# A nanobody against a cadherin domain of protocadherin gamma-B6

The target is a cadherin domain from human protocadherin gamma-B6, a cell-surface adhesion protein. The site spans several beta strands and their neighbouring loops, mixing hydrophobic side chains with charged ones and exposed backbone.

Target sequence: SRDEYRISLSENLPPGSPVLQVTATDQDEGVNAEINYYFRSTAQSTKHMFSLDEKTGMIKNNQSFDFEDVERYTMEVEAKDGGGLSTQCKVIIEILDENDNSPEI

The binder is a 120-residue nanobody with three binding loops, CDR1 to CDR3.

Starting sequence: QVQLQESGGGLVQPGGSLRLSCAASGLTSSIDLESWYRQAPGKERELVATTFLRTGTTQYADSVKGRFTISRDNAKNTVSLQMNSLKPEDTAVYYCNLIYYRDGRYHNYWGQGTQVTVSS

This is the structural model for those sequences.
Amino acid sequence: SRDEYRISLSENLPPGSPVLQVTATDQDEGVNAEINYYFRSTAQSTKHMFSLDEKTGMIKNNQSFDFEDVERYTMEVEAKDGGGLSTQCKVIIEILDENDNSPEI
Amino acid sequence: QVQLQESGGGLVQPGGSLRLSCAASGLTSSIDLESWYRQAPGKERELVATTFLRTGTTQYADSVKGRFTISRDNAKNTVSLQMNSLKPEDTAVYYCNLIYYRDGRYHNYWGQGTQVTVSS
């Protein structure tokens, strides 16, 4: 686990694809075996583009990316244990333009 | 430098089987997850199967459940897709995809693809 996750993705990634799994660090937040993951302070448009599995921390894209529309998504994910202790991390997803370079010749 | 090599594609009759393999070379880092995608002509690329290396969990598209099995050989650093009971609608280019960590960030890397054709 990390306080910041950064990934670069092709805009061609199909909807429903796994993007990144966030995990709470072992023992930083306590000893409770049940960790739940939530988006925190995240724009509604970003929440529309991504889903977060509460139990596993897996992030998937809900829709295709469009580099010319949005090149970068930032979100905060909160991990809470059953004892009420929590931690947060930042997730930064950068979209790469597959057609940014024109053919040469 | 990282290289992915898919193999095992080809022409097969309906009801047949193929085993695809994806070998990764040039990696010194742990892979976080490996996936197979496919793209038929004129269609969007779609997820077929995923294995999560830290948990060992697998996921499959509904259209292939019970017919396809994703597996990994850690000693050979390869991921495989066993495809049984193949149908004409499974015809596509199949792509291997990795997510791995290097130099402070996660990288998503695609193979070049291998053609699978199911036809009588």

Residues are numbered sequentially along each chain, not by an antibody scheme. Every structure and outcome here comes from prediction, and nothing has been measured. Each design is built from, and compared with, the best so far, called the working design.

## CDR3 and CDR1 along the target's strands

What happens when CDR3 tyrosine 101 changes to arginine?

The mutation is predicted to impair binding and is dropped. Tyr101 rests against the target's Arg2, whereas with arginine the complex cannot be modelled reliably. Repulsion between the positive side chains is a plausible cause.

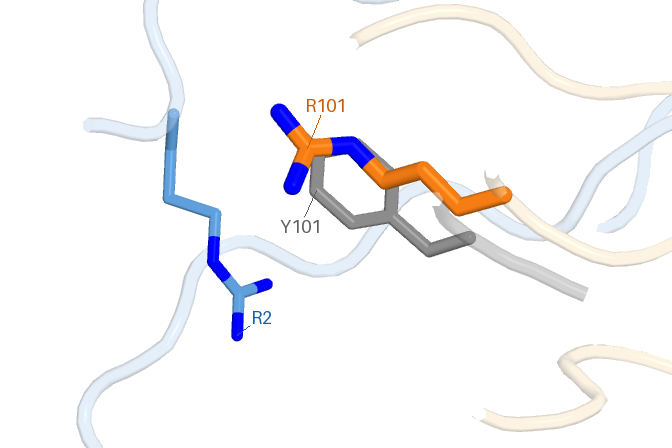
Tyrosine 101 to arginine beside the target's Arg2, with the old side chain gray, the new one orange and the target blue. In every panel, a dashed line is a polar contact in that particular model; the description keeps to bonds found in a majority of the models.

How do aspartate 32 to histidine in CDR1 and asparagine 108 to glutamine in CDR3 fare together?

The pair is predicted to boost binding, and this becomes the working design. Asp32 has no stable partner, but His32 lies against the target's Leu20 and Gln21 and hydrogen-bonds to the Gln21 backbone. The longer Gln108 keeps the contact with target Leu9 and adds a hydrogen bond to the Ser10 backbone. Either mutation, or both, could be responsible.

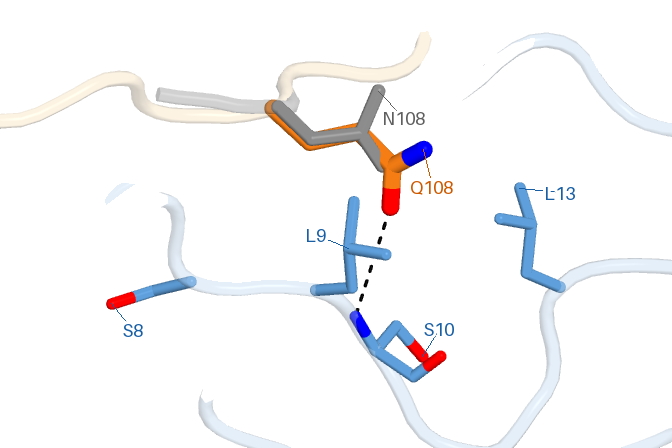
Asparagine 108 to glutamine, with the target's Ser8, Leu9, Ser10 and Leu13.

What about histidine 32 to tyrosine with tyrosine 101 to glutamate?

This design underperforms in silico, so neither mutation is kept. Tyr32 retains the target's Leu20 and the backbone hydrogen bond but no longer packs against Gln21. Glu101 forms a salt bridge with target Arg2, and the binder's Arg54 settles against Thr23. This design alone cannot show which mutation is costly.

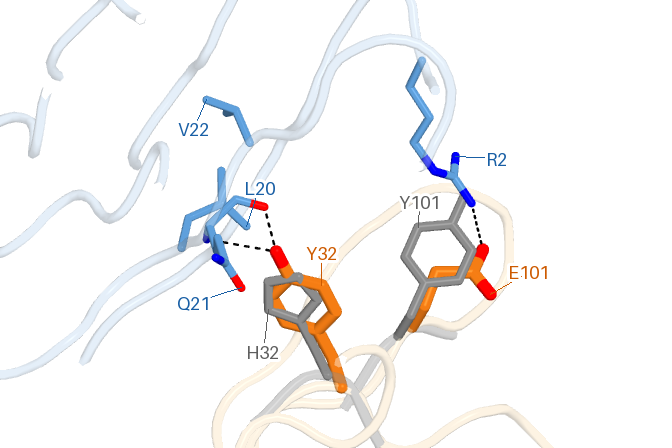
Histidine 32 to tyrosine and tyrosine 101 to glutamate, with the target's Arg2, Leu20 and Gln21.

What does tyrosine 106 to histidine do in CDR3?

It is predicted to diminish binding, and tyrosine stays. Both rings touch the target's Tyr5, Ile7 and Leu20, and both residues pair backbone to backbone with Arg6 and Ser8. Histidine loses the hydrogen bond to target Arg2, and its smaller, more polar ring probably suits this hydrophobic patch less well.

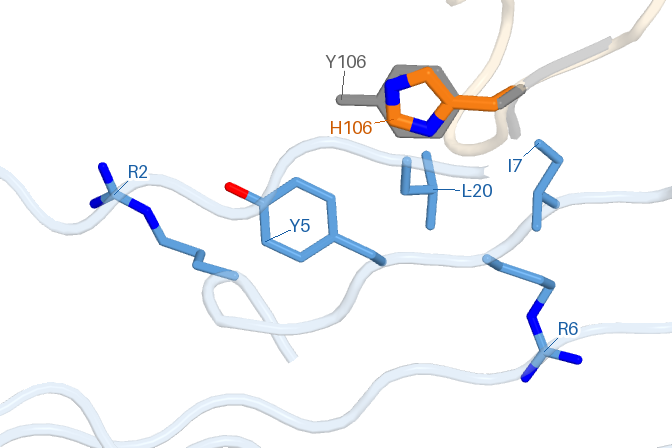
Tyrosine 106 to histidine, with the target's Arg2, Tyr5, Arg6, Ile7 and Leu20.

## Around the target's Pro18 and first strand

Does leucine 33 to isoleucine in CDR1 make a difference?

The mutation is predicted to improve binding and joins the working design. Leu33 contacts the target's Pro18, while Ile33 reaches Leu20 as well. Branching closer to the backbone seems to fit this nonpolar surface better. The binder's Arg54 also picks up a hydrogen bond to target Thr23.

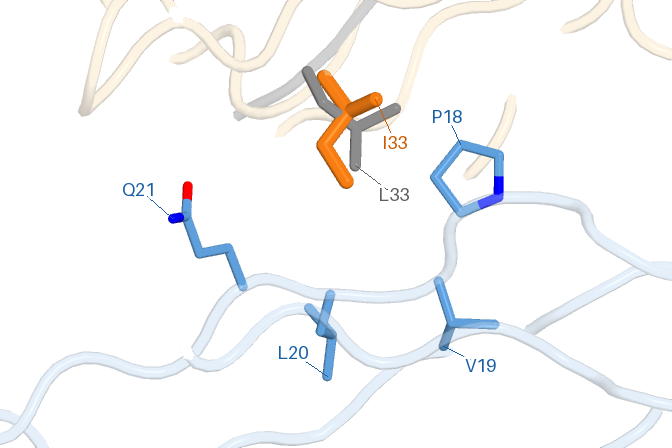
Leucine 33 to isoleucine, with the target's Pro18, Val19, Leu20 and Gln21.

And arginine 105 to lysine in CDR3?

Predicted binding is about the same, and arginine remains. Lysine reproduces the contact with the target's Arg6, the hydrogen bond to Ser8 and the salt bridge with Glu94. Either long, positive side chain appears to serve here.

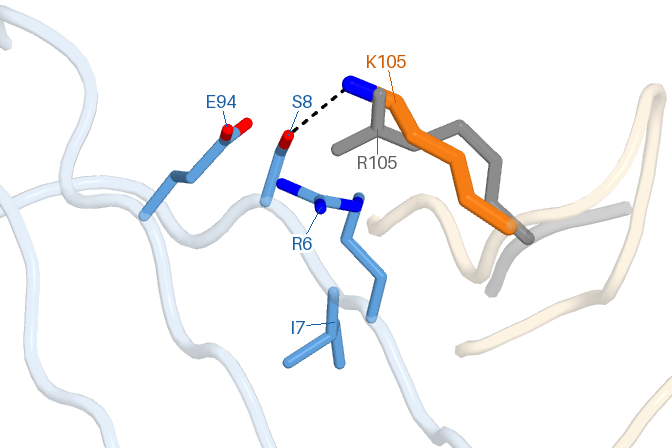
Arginine 105 to lysine, with the target's Arg6, Ser8 and Glu94.

What follows from glutamine 108 to tryptophan?

The design underperforms in silico and is set aside. Tryptophan spreads across the target's Leu9, Ser10 and Leu13, and the binder's Trp110 gains contact with Pro14. However, the hydrogen bond to the Ser10 backbone disappears, binder Tyr106 loses its backbone pairing with Ser8, and binder Thr57 leaves Met58. The extra bulk may disturb how CDR3 lies along the strand.

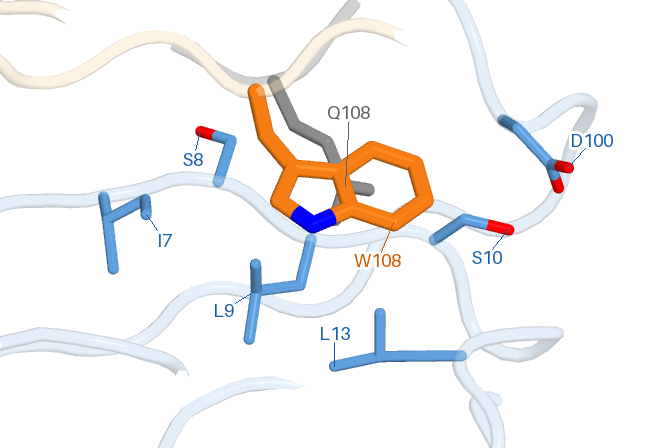
Glutamine 108 to tryptophan, with the target's Ser8, Leu9, Ser10 and Leu13.

How does CDR3 take isoleucine 99 to leucine together with arginine 105 to lysine?

The combination is predicted to impair binding and is discarded. Leu99 keeps the target's Val19 but trades Ile7 for Pro18, and Lys105 loses Ser8 and Glu94. The whole nanobody shifts, making new contacts with target Tyr5, Met58 and the Gln21 backbone while its His32 lets go of Leu20 and Gln21. Since Lys105 alone is neutral, Leu99 is the likely cause, by itself or in combination.

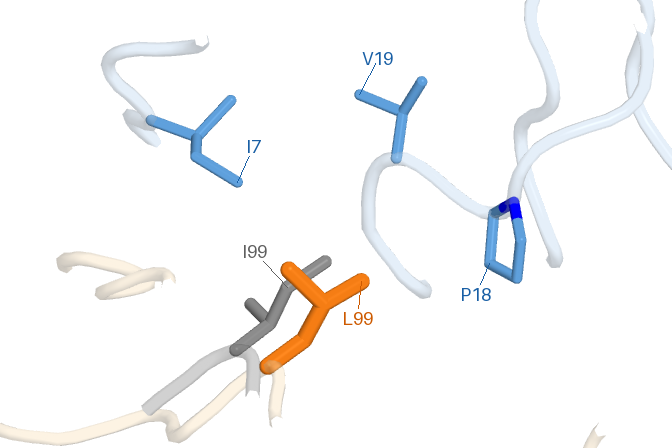
Isoleucine 99 to leucine, with the target's Ile7, Pro18 and Val19.

## CDR2 and the aromatic residues of CDR3

What is the effect of arginine 54 to glycine in CDR2?

The design performs about equally in silico and is not adopted. The hydrogen bond to the target's Thr23 goes with the side chain, while the binder's Gln59 gains contact with Met58. That bond seems dispensable.

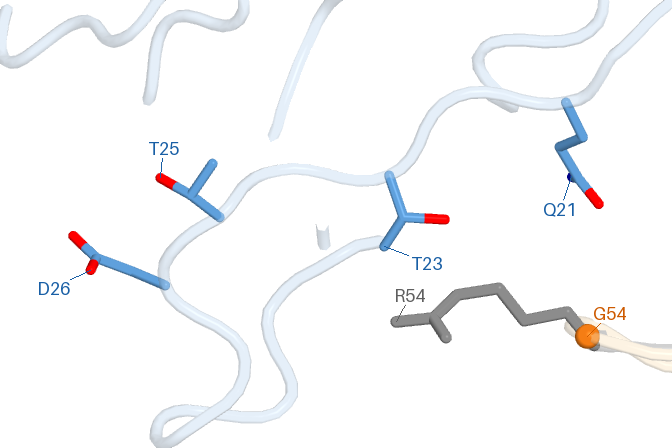
Arginine 54 to glycine, with the target's Gln21, Thr23, Thr25 and Asp26.

Where does tyrosine 106 to leucine lead?

Leucine is predicted to diminish binding, so tyrosine stays again. The backbone pairing and the contact with target Ile7 survive, but Arg2, Tyr5 and Leu20 are lost, and binder Gln108 slips off Leu9. New contacts with target Pro14, Gln21 and Met58 apparently do not compensate. Together with the histidine result, this suggests the patch needs tyrosine's reach.

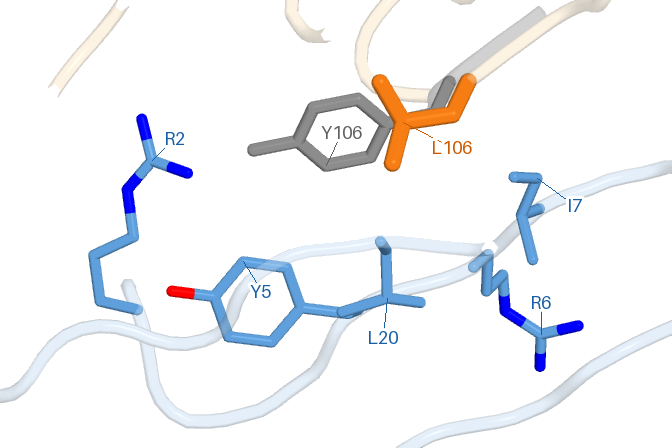
Tyrosine 106 to leucine, with the target's Arg2, Tyr5, Arg6, Ile7 and Leu20.

What comes of threonine 55 to valine in CDR2?

It underperforms in silico and is left out. Threonine only grazes the target's Gln21, and valine only brushes Gln21 and Gly30. The larger change is at the binder's His32, which loses its hold on Leu20 and Gln21. The effect may therefore be indirect, though the contacts do not show how it arises.

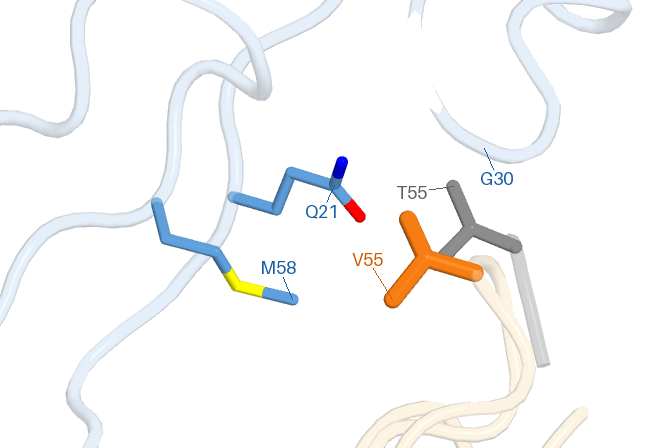
Threonine 55 to valine, with the target's Gln21, Gly30 and Met58.

How does threonine 57 to tryptophan, also in CDR2, turn out?

Binding is predicted to diminish, and threonine is retained. Thr57 sits against the target's Met58, whereas tryptophan finds no lasting partner, perhaps because it is too large to fit there. The bond from binder Arg54 to target Thr23 also goes, although the glycine design suggests that matters little.

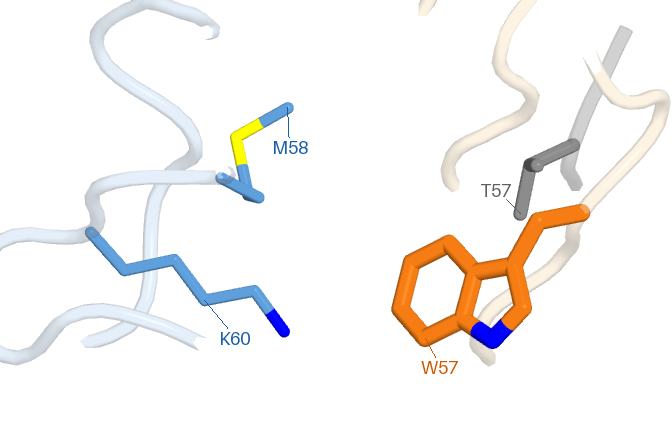
Threonine 57 to tryptophan, with the target's Met58 and Lys60.

What if tyrosine 101 to tryptophan is paired with tyrosine 106 to threonine?

The pair is predicted to impair binding severely and is rejected. The tyrosines both engage the target's Arg2, and Tyr106 also covers Tyr5, Ile7 and Leu20. Without them, no dependable arrangement of the complex emerges. A small residue at 106 fits the earlier losses there, but Trp101 may contribute too.

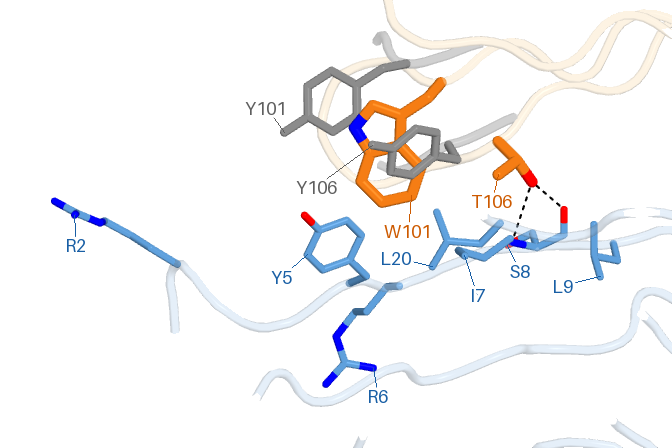
Tyrosine 101 to tryptophan and tyrosine 106 to threonine, with the target's Arg2, Tyr5, Ile7 and Leu20.

What about serine 35 to alanine in CDR1 with arginine 54 to lysine?

Predicted binding is essentially unchanged, and the working design stands. Alanine gives up a faint contact with the target's Pro18, and lysine leans on Thr23 without arginine's hydrogen bond. Position 54 again looks tolerant.

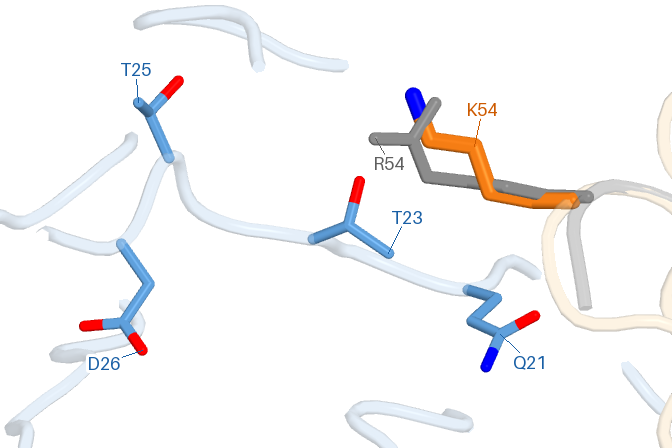
Arginine 54 to lysine, with the target's Gln21, Thr23, Thr25 and Asp26.

## CDR3 and the ends of the target chain

What does tyrosine 109 to arginine bring to CDR3?

The design outperforms the working design in silico and replaces it. Tyr109 has no consistent contact, while Arg109 forms a salt bridge with the target's Glu104, and binder Trp110 gains Pro14. The charge pair is the likelier explanation, since the Trp110 contact also appears in designs that underperform.

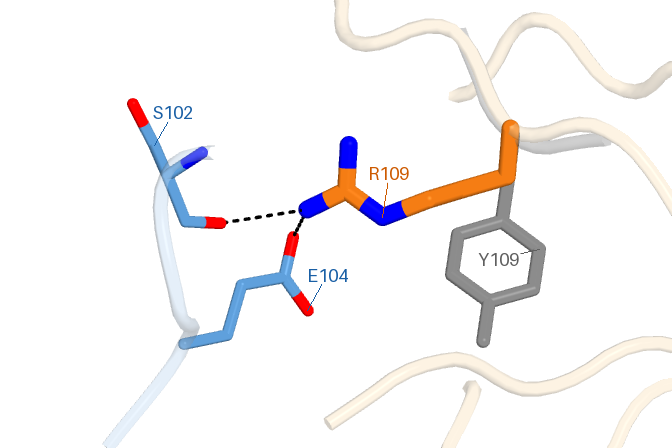
Tyrosine 109 to arginine, with the target's Ser102 and Glu104.

How does tyrosine 101 to glutamate fare on its own?

It leaves predicted binding about level and is not carried forward. A salt bridge with the target's Arg2 replaces the ring's packing, apparently an even trade. This points to Tyr32 as the cost in the earlier pairing, although the surrounding sequence has since changed.

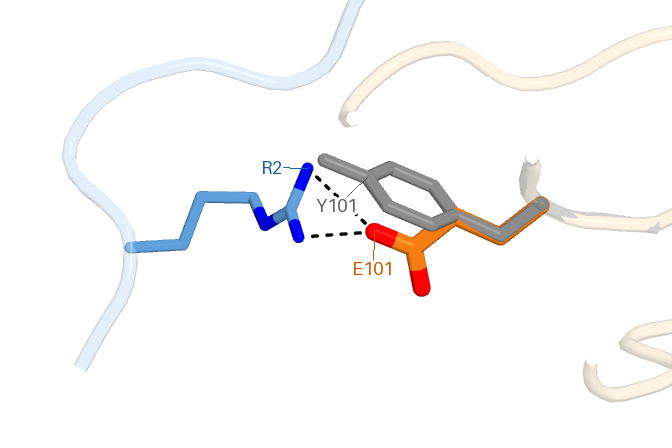
Tyrosine 101 to glutamate beside the target's Arg2.

## The whole interface

The best design carries His32, Ile33, Gln108 and Arg109. It far outperforms the starting nanobody in silico, and its interface is modelled with confidence.

Final sequence: QVQLQESGGGLVQPGGSLRLSCAASGLTSSIHIESWYRQAPGKERELVATTFLRTGTTQYADSVKGRFTISRDNAKNTVSLQMNSLKPEDTAVYYCNLIYYRDGRYHQRWGQGTQVTVSS

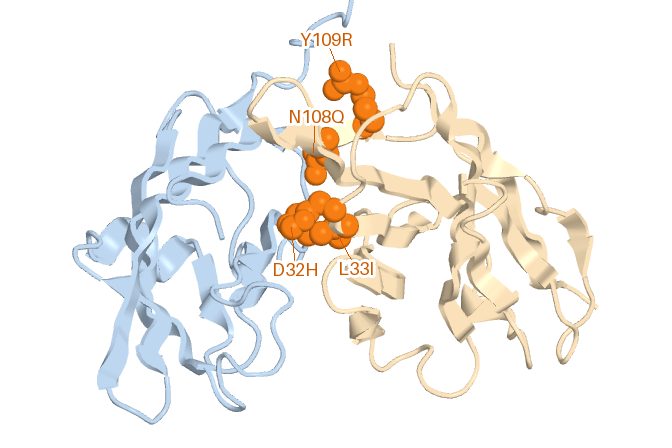
The final complex, with the target pale blue, the binder pale orange and the mutated side chains as orange spheres.

What does this target want from a binder?

The predictions favor a CDR3 that pairs backbone to backbone with the target's Arg6 and Ser8, with tyrosine at binder position 106 covering Tyr5, Ile7 and Leu20. They favor isoleucine at 99 against target Ile7 and Val19, and at 33 against Pro18 and Leu20. Histidine at 32 and glutamine at 108, introduced together, offer hydrogen bonds to the target backbone at Gln21 and Ser10. The binder's framework residues Tyr37, Arg45, Leu47 and Trp110 cover the target loop from Leu13 to Pro18, though their importance is untested.

Around this core, the predictions favor complementary charge: arginine at binder position 109 for target Glu104, and arginine or lysine at 105 for Glu94. Position 101 accepts tyrosine or glutamate beside target Arg2, and position 54 is forgiving. The models argue against arginine at 101, smaller residues at 106, tryptophan at 57 or 108 and valine at 55, and probably against leucine at 99 and tyrosine at 32.